The target was the mRNA interferase MazF from Verrucomicrobiota.

Target sequence: MSLPLRQWDVVKVRINPGDRDEHPALVISADEVCASAPRVNVLYGRTRRPGQPVRPHQAVLNGAEGLDRATLFSCGHFYQVAPGAITGHHGSVGPVRRREIARKIIASYRFTF

Starting minibinder sequence: HKSEALKVLERLMKKLKSIFASGDYSKEALNQFVERLKKLAENSDPEMQQILKMAIQMILNLLKSKDKDDTKDIFEQMLNFIGLAKELFKD

A model of the two together, with the target as the first chain:
């Protein structure tokens, strides 16, 4: 039985069953959704290359969240993953970065008023 | 106004969790949240106003929903959104 998945967890995901590569992912679904839904929303991480600029819609996570390198997350691109695709746990996002990332995610929403 | 907005969002979150668990809800109760959020938005800075208007729109979308699968998706989106939005109102 896997550990309970929570919002703001930074996890390791295997997207395709035959894929050797695992990817860092940031859980953005609420705890209640994580506990009962067949899929949860995540942002996927990509390694930040040396000199690569951080774009306004991106956030950087690193060793503070248990990652072994600087990693970019696009705050407007949500992916749905089954909890069974989660192969590991890196850590979680602290309160200062939660506010930054939440602001960027919310700014990516487009609603008609 | 941040602490008042956070309190309203926390109450909305509790209501949504209850609805998510039971599958039953009152249109009147949700409309009361809409009116409360509108009043808060009138006196809020532009960032808070945008967030409160987004919450209002999600409630209105829920009230208009006729499909059970669509309703469930809206509840999940609302839970996710409110969880994120609360981070912006914490001190």
């Amino acid at each position: 039985m896997s550990l309970p998945l929570r919002q703001w967890d930074v996890v390791k995901v295997r997207i395709n069953p035959g894929d050797r590569d695992e990817h860092p992912a940031l859980v953005i679904s609420a705890d209640e959704v994580c506990a009962s839904a067949p899929r949860v929303n995540v942002l996927y991480g990509r390694t930040r290359r040396p000199g690569q600029p951080v774009r306004p819609h991106q956030a950087v996570l690193n060793g503070a969240e248990g990652l072994d390198r600087a990693t970019l997350f696009s705050c407007g691109h949500f992916y749905q993953v089954a909890p069974g695709a989660i192969t590991g746990h890196h850590g979680s996002v602290g309160p200062v970065r939660r506010r930054e990332i939440a602001r960027k995610i919310i700014a990516s929403y487009r609603f008609t008023f | 106004h941040k602490s008042e907005a956070l309190k309203v969002l926390e109450r909305l979150m509790k209501k949504l969790k209850s609805i998510f668990a039971s599958g039953d809800y009152s249109k009147e109760a949700l409309n009361q949240f809409v009116e409360r959020l509108k009043k808060l938005a009138e006196n809020s800075d532009p960032e808070m106003q945008q967030i409160l208007k987004m919450a209002i729109q999600m409630i209105l979308n829920l009230l208009k929903s006729k499909d059970k699968d669509d309703t469930k998706d809206i509840f999940e989106q609302m839970l996710n959104f409110i969880g994120l939005a609360k981070e912006l109102f914490k001190d």

Every structure and every change in binding described here was predicted by computation, and none was checked by experiment.

## Mutant 1

We began with p.Met54Asp + p.Leu79Met in the binder. Met54, on helix 3, lay against the target's Ile106, Tyr109, Phe111 and Phe113, while Leu79, on helix 4, touched target Val33. The mutant was predicted to bind about as well as the starting design, which remained our template. Asp54 traded the hydrophobic patch for a salt bridge to target Arg110, perhaps an even exchange, and Met79 stayed on Val33.

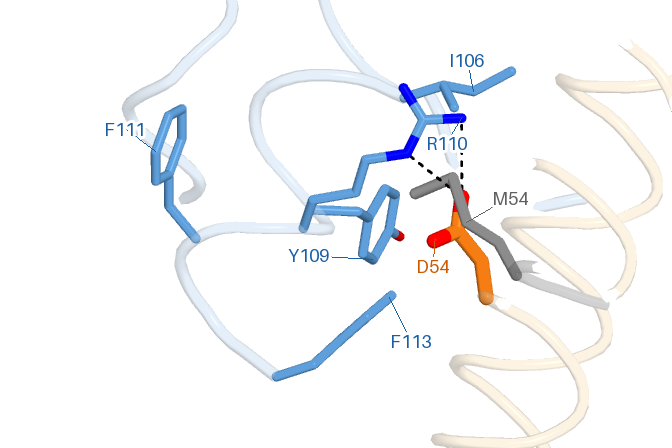
Binder edit p.Met54Asp, old side chain gray and new orange, with target Ile106, Tyr109, Arg110, Phe111 and Phe113 in blue. Each close-up shows one of several predicted models, with close polar atoms joined by dashes; only those that persist from model to model count as bonds in the text.

## Mutant 2

Next, p.Met54Ile + p.Gln57Lys changed that same methionine and a helix 3 glutamine that only grazed target residues 111 to 113. This pair was predicted to bind better and became the template. Ile54 rested on target Tyr109, while Lys57 lay against target Phe113 and hydrogen-bonded to its backbone. A hold on the target's tail may have helped, though either edit could be responsible.

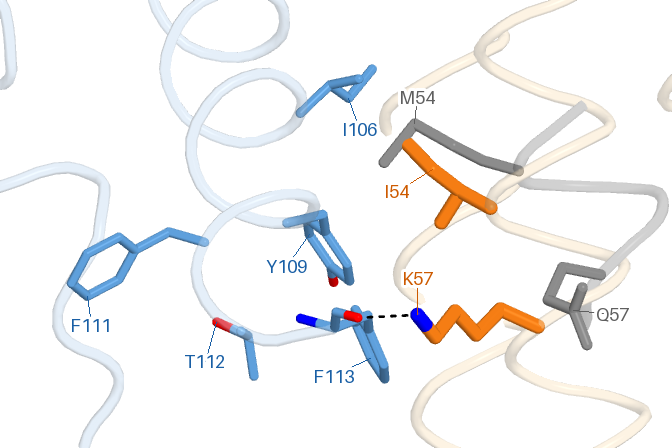
Edits p.Met54Ile + p.Gln57Lys beside target Tyr109, Phe111 and Phe113.

## Mutant 3

On helix 4, p.Leu88Glu replaced a leucine nestled against the target's Ala102, Arg103 and Ile106. The result was predicted to bind far worse. It could not be placed reliably on the target, plausibly because a carboxylate is costly to bury, even near an arginine.

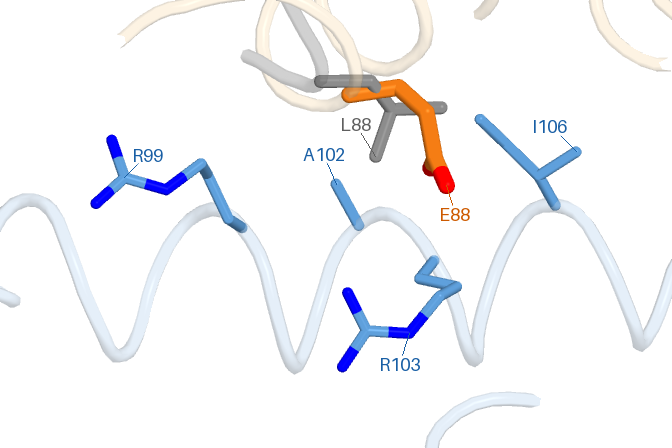
Edit p.Leu88Glu with target Arg99, Ala102, Arg103 and Ile106.

## Mutant 4

All of p.Lys72Met + p.Asn80Ile + p.Leu84Thr fell on helix 4. Lys72 had no stable partner, Asn80 hydrogen-bonded to target Ser29 and the Ala30 backbone, and Leu84 touched target Trp8 and Ile105. The trio was predicted to bind much worse. Ile80 met target Ile28, Ser29, Asn41 and Phe78 without those hydrogen bonds, and Thr84 met target Ala102 and Ile105. Lost polar pairing and a less hydrophobic residue 84 may both have hurt.

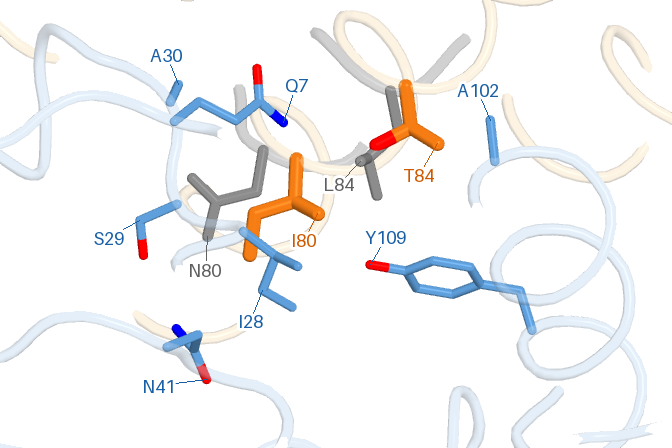
Edits p.Asn80Ile + p.Leu84Thr near target Ile28, Ser29, Ala30 and Ala102.

## Mutant 5

In p.Lys2Glu + p.Lys57Tyr + p.Leu88Tyr, Lys2 on helix 1 had no lasting contact, Lys57 held target Phe113, and Leu88 covered target Ala102, Arg103 and Ile106. Predicted binding was far worse. Tyr57 touched target Phe111 and Phe113 but lacked the backbone hydrogen bond. Tyr88 kept only Arg103 and added a backbone hydrogen bond with target Arg99. The losses at either site could explain the drop.

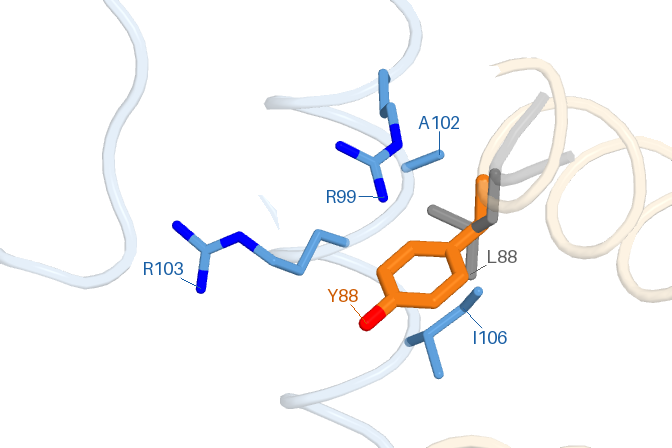
Edit p.Leu88Tyr facing target Arg99, Ala102, Arg103 and Ile106.

## Mutant 6

Then came p.Met13Tyr + p.Lys57Gly + p.Leu84Trp. Met13 on helix 1 skimmed target Glu32, Lys57 held target Phe113, and Leu84 met target Trp8 and Ile105. This combination was predicted to bind far worse. Tyr13 reached target Ala30, Gly57 all but released Phe113, and Trp84 spread onto target Ile28, Phe78, Ile106 and Tyr109. Its bulk may have displaced neighbors, since binder Ile54 and Met58 lost Tyr109.

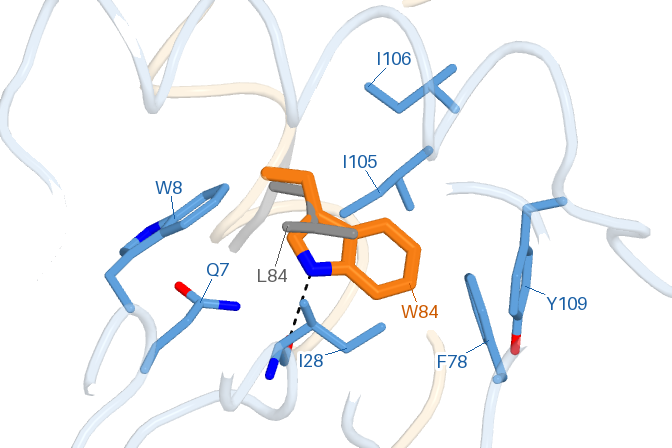
Edit p.Leu84Trp among target Trp8, Ile28, Phe78, Ile105 and Tyr109.

## Mutant 7

With p.Gly83Ser, a side chain appeared where helix 4 had only brushed target Gln7. The mutant was predicted to bind better, and Ser83 joined the template. It hydrogen-bonded to Gln7 and touched target Ala30, so it probably filled a small gap while satisfying a polar partner.

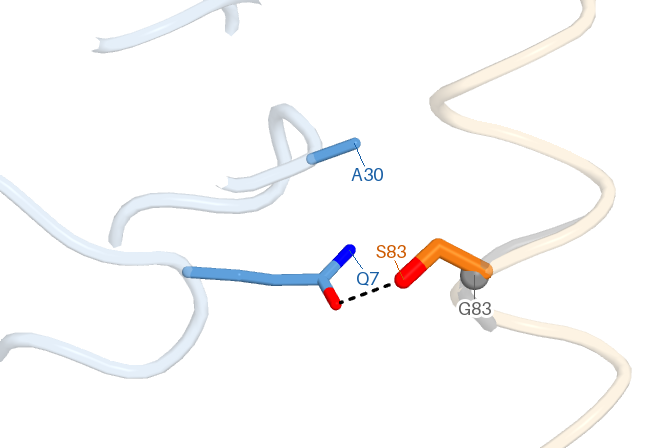
Edit p.Gly83Ser with target Gln7 and Ala30.

## Mutant 8

Before p.Gln50Val + p.Leu79Met + p.Leu88Glu, Gln50 on helix 3 grazed target Ile106, Leu79 met target Val33, and Leu88 covered target Ala102, Arg103 and Ile106. Binding was predicted to be far worse. No trustworthy arrangement of the complex emerged. Glu88 was the likely cause, having done the same alone.

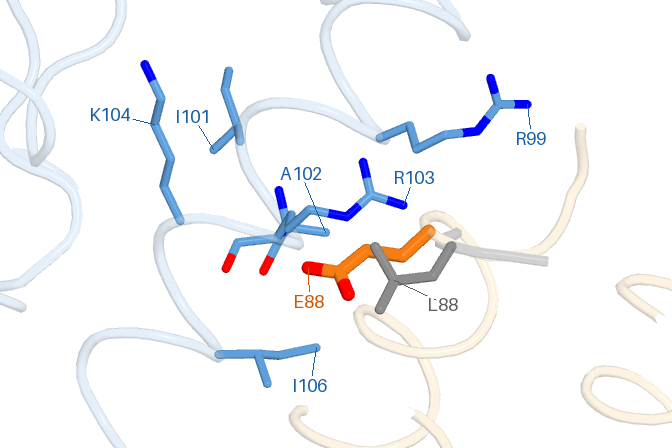
Edit p.Leu88Glu, overlaid on the template's pose, near target Ala102, Arg103 and Ile106.

## Mutant 9

The edits p.Lys2Glu + p.Ile54Tyr + p.Lys90Tyr were widely spaced. Lys2 now sat near the like charge of target Arg99, Ile54 touched target Tyr109 and Phe113, and loop residue Lys90 had a backbone hydrogen bond with Arg99. The mutant was predicted to bind worse. Glu2 found no partner, Tyr90 kept the bond, and Tyr54 met target Tyr109 and Phe111. These contacts offered no clear explanation.

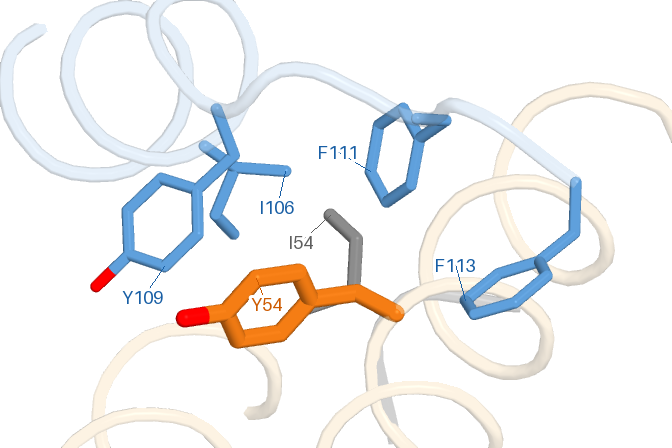
Edit p.Ile54Tyr beside target Ile106, Tyr109, Phe111 and Phe113.

## Mutant 10

On helix 4, p.Glu87Gln neutralized a glutamate that leaned on target Trp8 and formed a salt bridge with target Arg98. Predicted binding hardly changed, and the template stood. Gln87 still touched both residues, suggesting that the charge pairing added little.

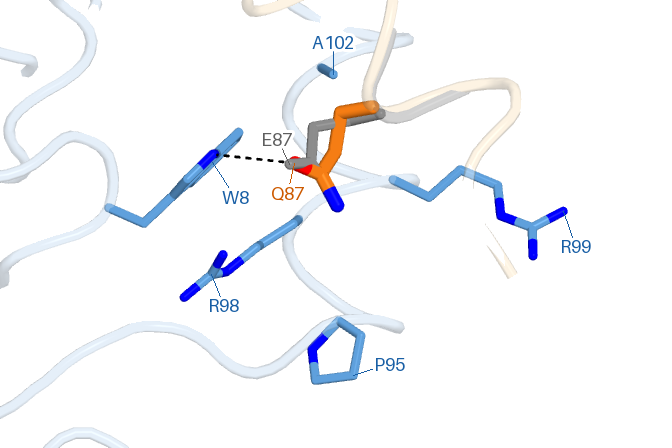
Edit p.Glu87Gln with target Trp8 and Arg98.

## Mutant 11

Also on helix 4 were p.Glu76His + p.Phe81Ile + p.Leu84Ile. Glu76 had touched target Val33, Phe81 target Ile106 and Tyr109, and Leu84 target Trp8 and Ile105. The mutant was predicted to bind better, and all three edits entered the template. His76 added target Ala37, Ile81 kept both partners, and Ile84 met target Ile28, Ala102 and Ile105. On helix 3, binder Ile51 and Ile54 gained Ile106, and Gln50 bonded to the Tyr109 backbone. The helices may have seated more snugly, though no single edit could be credited.

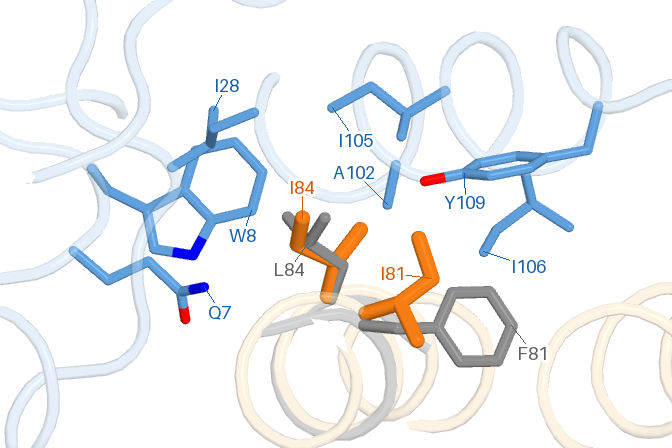
Edits p.Phe81Ile + p.Leu84Ile among target Ile28, Ala102, Ile105, Ile106 and Tyr109.

## Mutant 12

In p.Gln50His + p.Glu87Ser + p.Lys90Ser, the old residues had engaged, respectively, the target's Ile106 and Tyr109 backbone, its Trp8 and Arg98, and its Arg99. The prediction was for similar binding, so the template stayed. His50 and Ser90 preserved the backbone hydrogen bonds, and Ser87 bonded to Trp8, so the replacements apparently did comparable work.

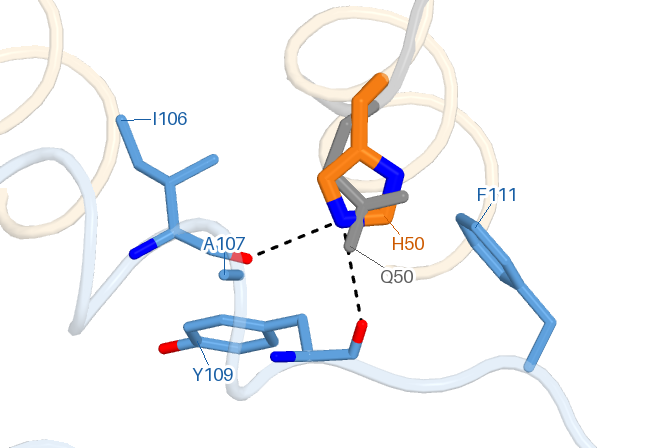
Edit p.Gln50His near target Ile106, Tyr109 and Phe111.

## Mutant 13

The pair p.Asp73Phe + p.Glu87Ser altered a helix 4 aspartate that scarcely reached target Gln80, and the glutamate on target Trp8 and Arg98. It was predicted to bind much like the template and was not kept. Phe73 lay on Gln80 and Ser87 bonded to Trp8, but these extra contacts seemingly brought little.

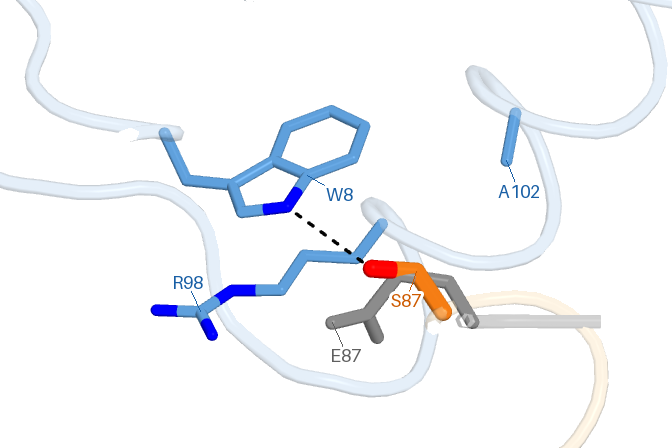
Edit p.Glu87Ser with target Trp8, Arg98 and Ala102.

## Mutant 14

With p.Gln50Leu + p.Leu88Tyr, out went the glutamine bonded to the target's Ile106 and Tyr109 backbone and the leucine on its Ala102 and Arg103. This mutant was predicted to bind worse. Leu50 touched target Ile106 and Arg110 without hydrogen bonding, Tyr88 shifted from Ala102 to Ile106, and binder Glu47 lost its salt bridge to Arg103. Both edits may have contributed.

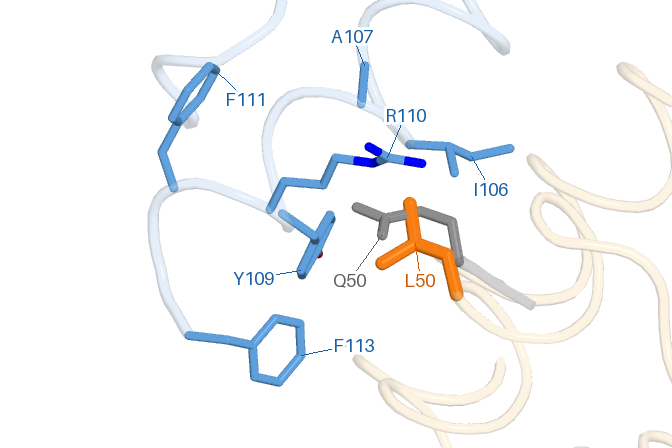
Edit p.Gln50Leu beside target Ile106, Tyr109 and Arg110.

## Mutant 15

For p.Ala29Val + p.Leu88Phe + p.Asp91Asn, binder Ala29 on helix 2 had no regular partner, Leu88 met target Ala102 and Arg103, and terminal Asp91 brushed target Arg99. Worse binding was predicted. Val29 and Asn91 added no contacts, while Phe88 kept only Arg103. The ring may have crowded this corner, as binder Glu47 lost its salt bridge and Lys90 its hydrogen bond.

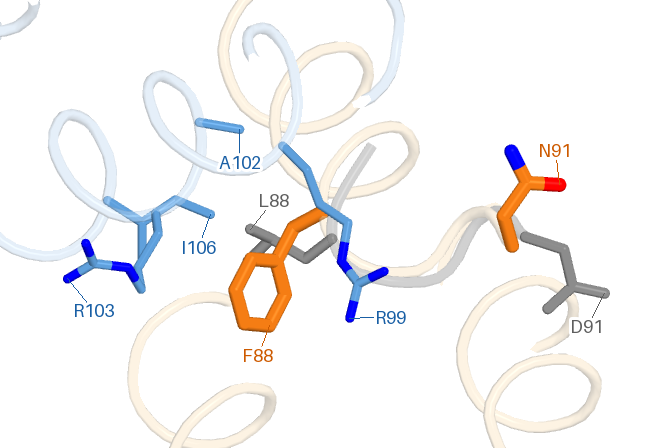
Edits p.Leu88Phe + p.Asp91Asn near target Arg99, Ala102 and Arg103.

## Mutant 16

In p.Lys53Leu + p.Asn80Asp, the helix 3 lysine had lain on target Phe111 and Phe113, and the asparagine had bonded to target Ser29 and Ala30. The pair was predicted to bind worse. Asp80 kept those bonds and added one to target Asn41, whereas Leu53 lost touch with the target. Weaker packing on the tail was a plausible cause, as was the new charge.

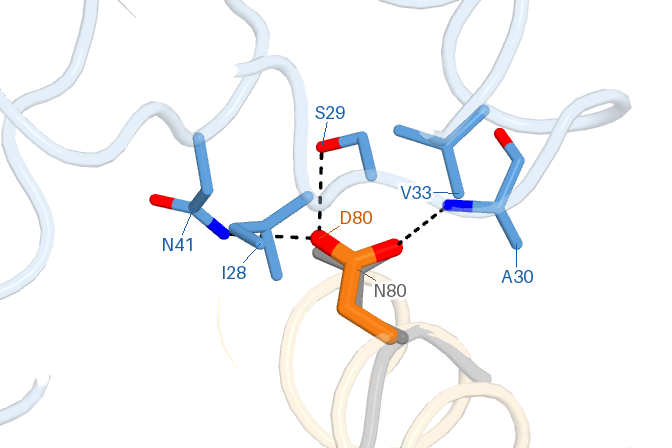
Edit p.Asn80Asp with target Ser29, Ala30 and Asn41.

## Mutant 17

Along helix 4, p.Ile81Thr + p.Ala85Gly + p.Leu88Phe replaced an isoleucine on target Ile106 and Tyr109, an alanine grazing Ile106, and the leucine on target Ala102 and Arg103. The mutant was predicted to bind far worse. Thr81 and Gly85 hardly reached the target, and Phe88 held only Arg103. Lost hydrophobic packing and a helix loosened by glycine may have compounded the ring's poor fit.

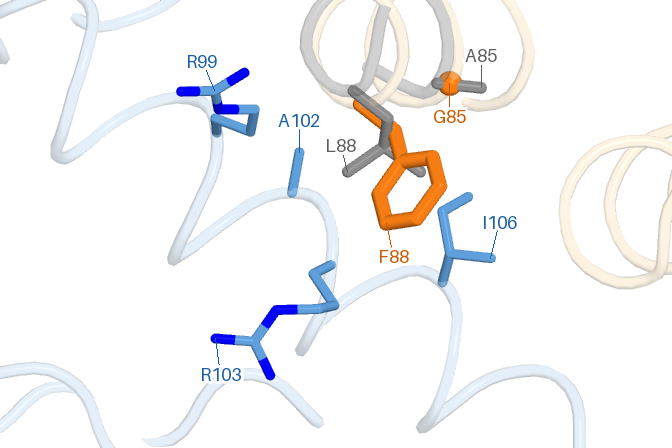
Edits p.Ala85Gly + p.Leu88Phe facing target Ala102, Arg103 and Ile106.

## What the predictions favored

The best design was mutant 11, carrying p.Met54Ile + p.Gln57Lys + p.Glu76His + p.Phe81Ile + p.Gly83Ser + p.Leu84Ile. It was predicted to bind far better than the start, with a confidently modelled interface.

Final sequence: HKSEALKVLERLMKKLKSIFASGDYSKEALNQFVERLKKLAENSDPEMQQILKIAIKMILNLLKSKDKDDTKDIFHQMLNIISIAKELFKD

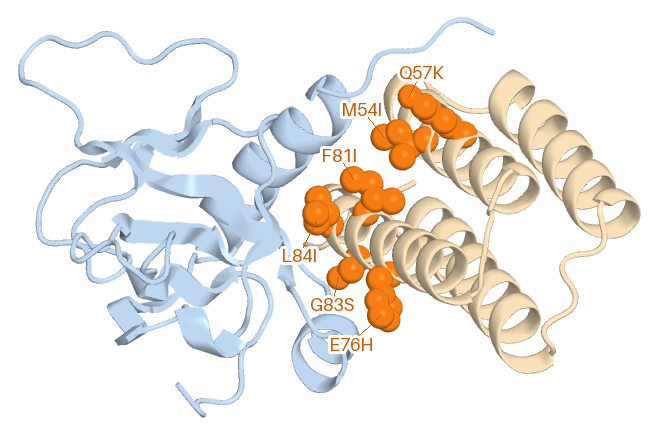
The final complex, target pale blue and binder pale orange, with side chains that differ from the start as orange spheres.

The predictions favored medium-sized aliphatic side chains at binder positions 54, 81, 84 and 88, covering the target from Ala102 to Tyr109. Around them, they favored hydrogen-bonding residues: Ser83 for target Gln7, Asn80 for target Ser29 and Ala30, and glutamine or histidine at 50 for the target's backbone. Long lysines at 53 and 57 suited the target's aromatic tail, while the charge at 87 was dispensable.

The clearest thing to avoid was glutamate at binder position 88. Aromatic rings at 54, 84 or 88, threonine at 81 or 84, and nonpolar residues at 50 or 80 were also disfavored, although each was seen only alongside other edits.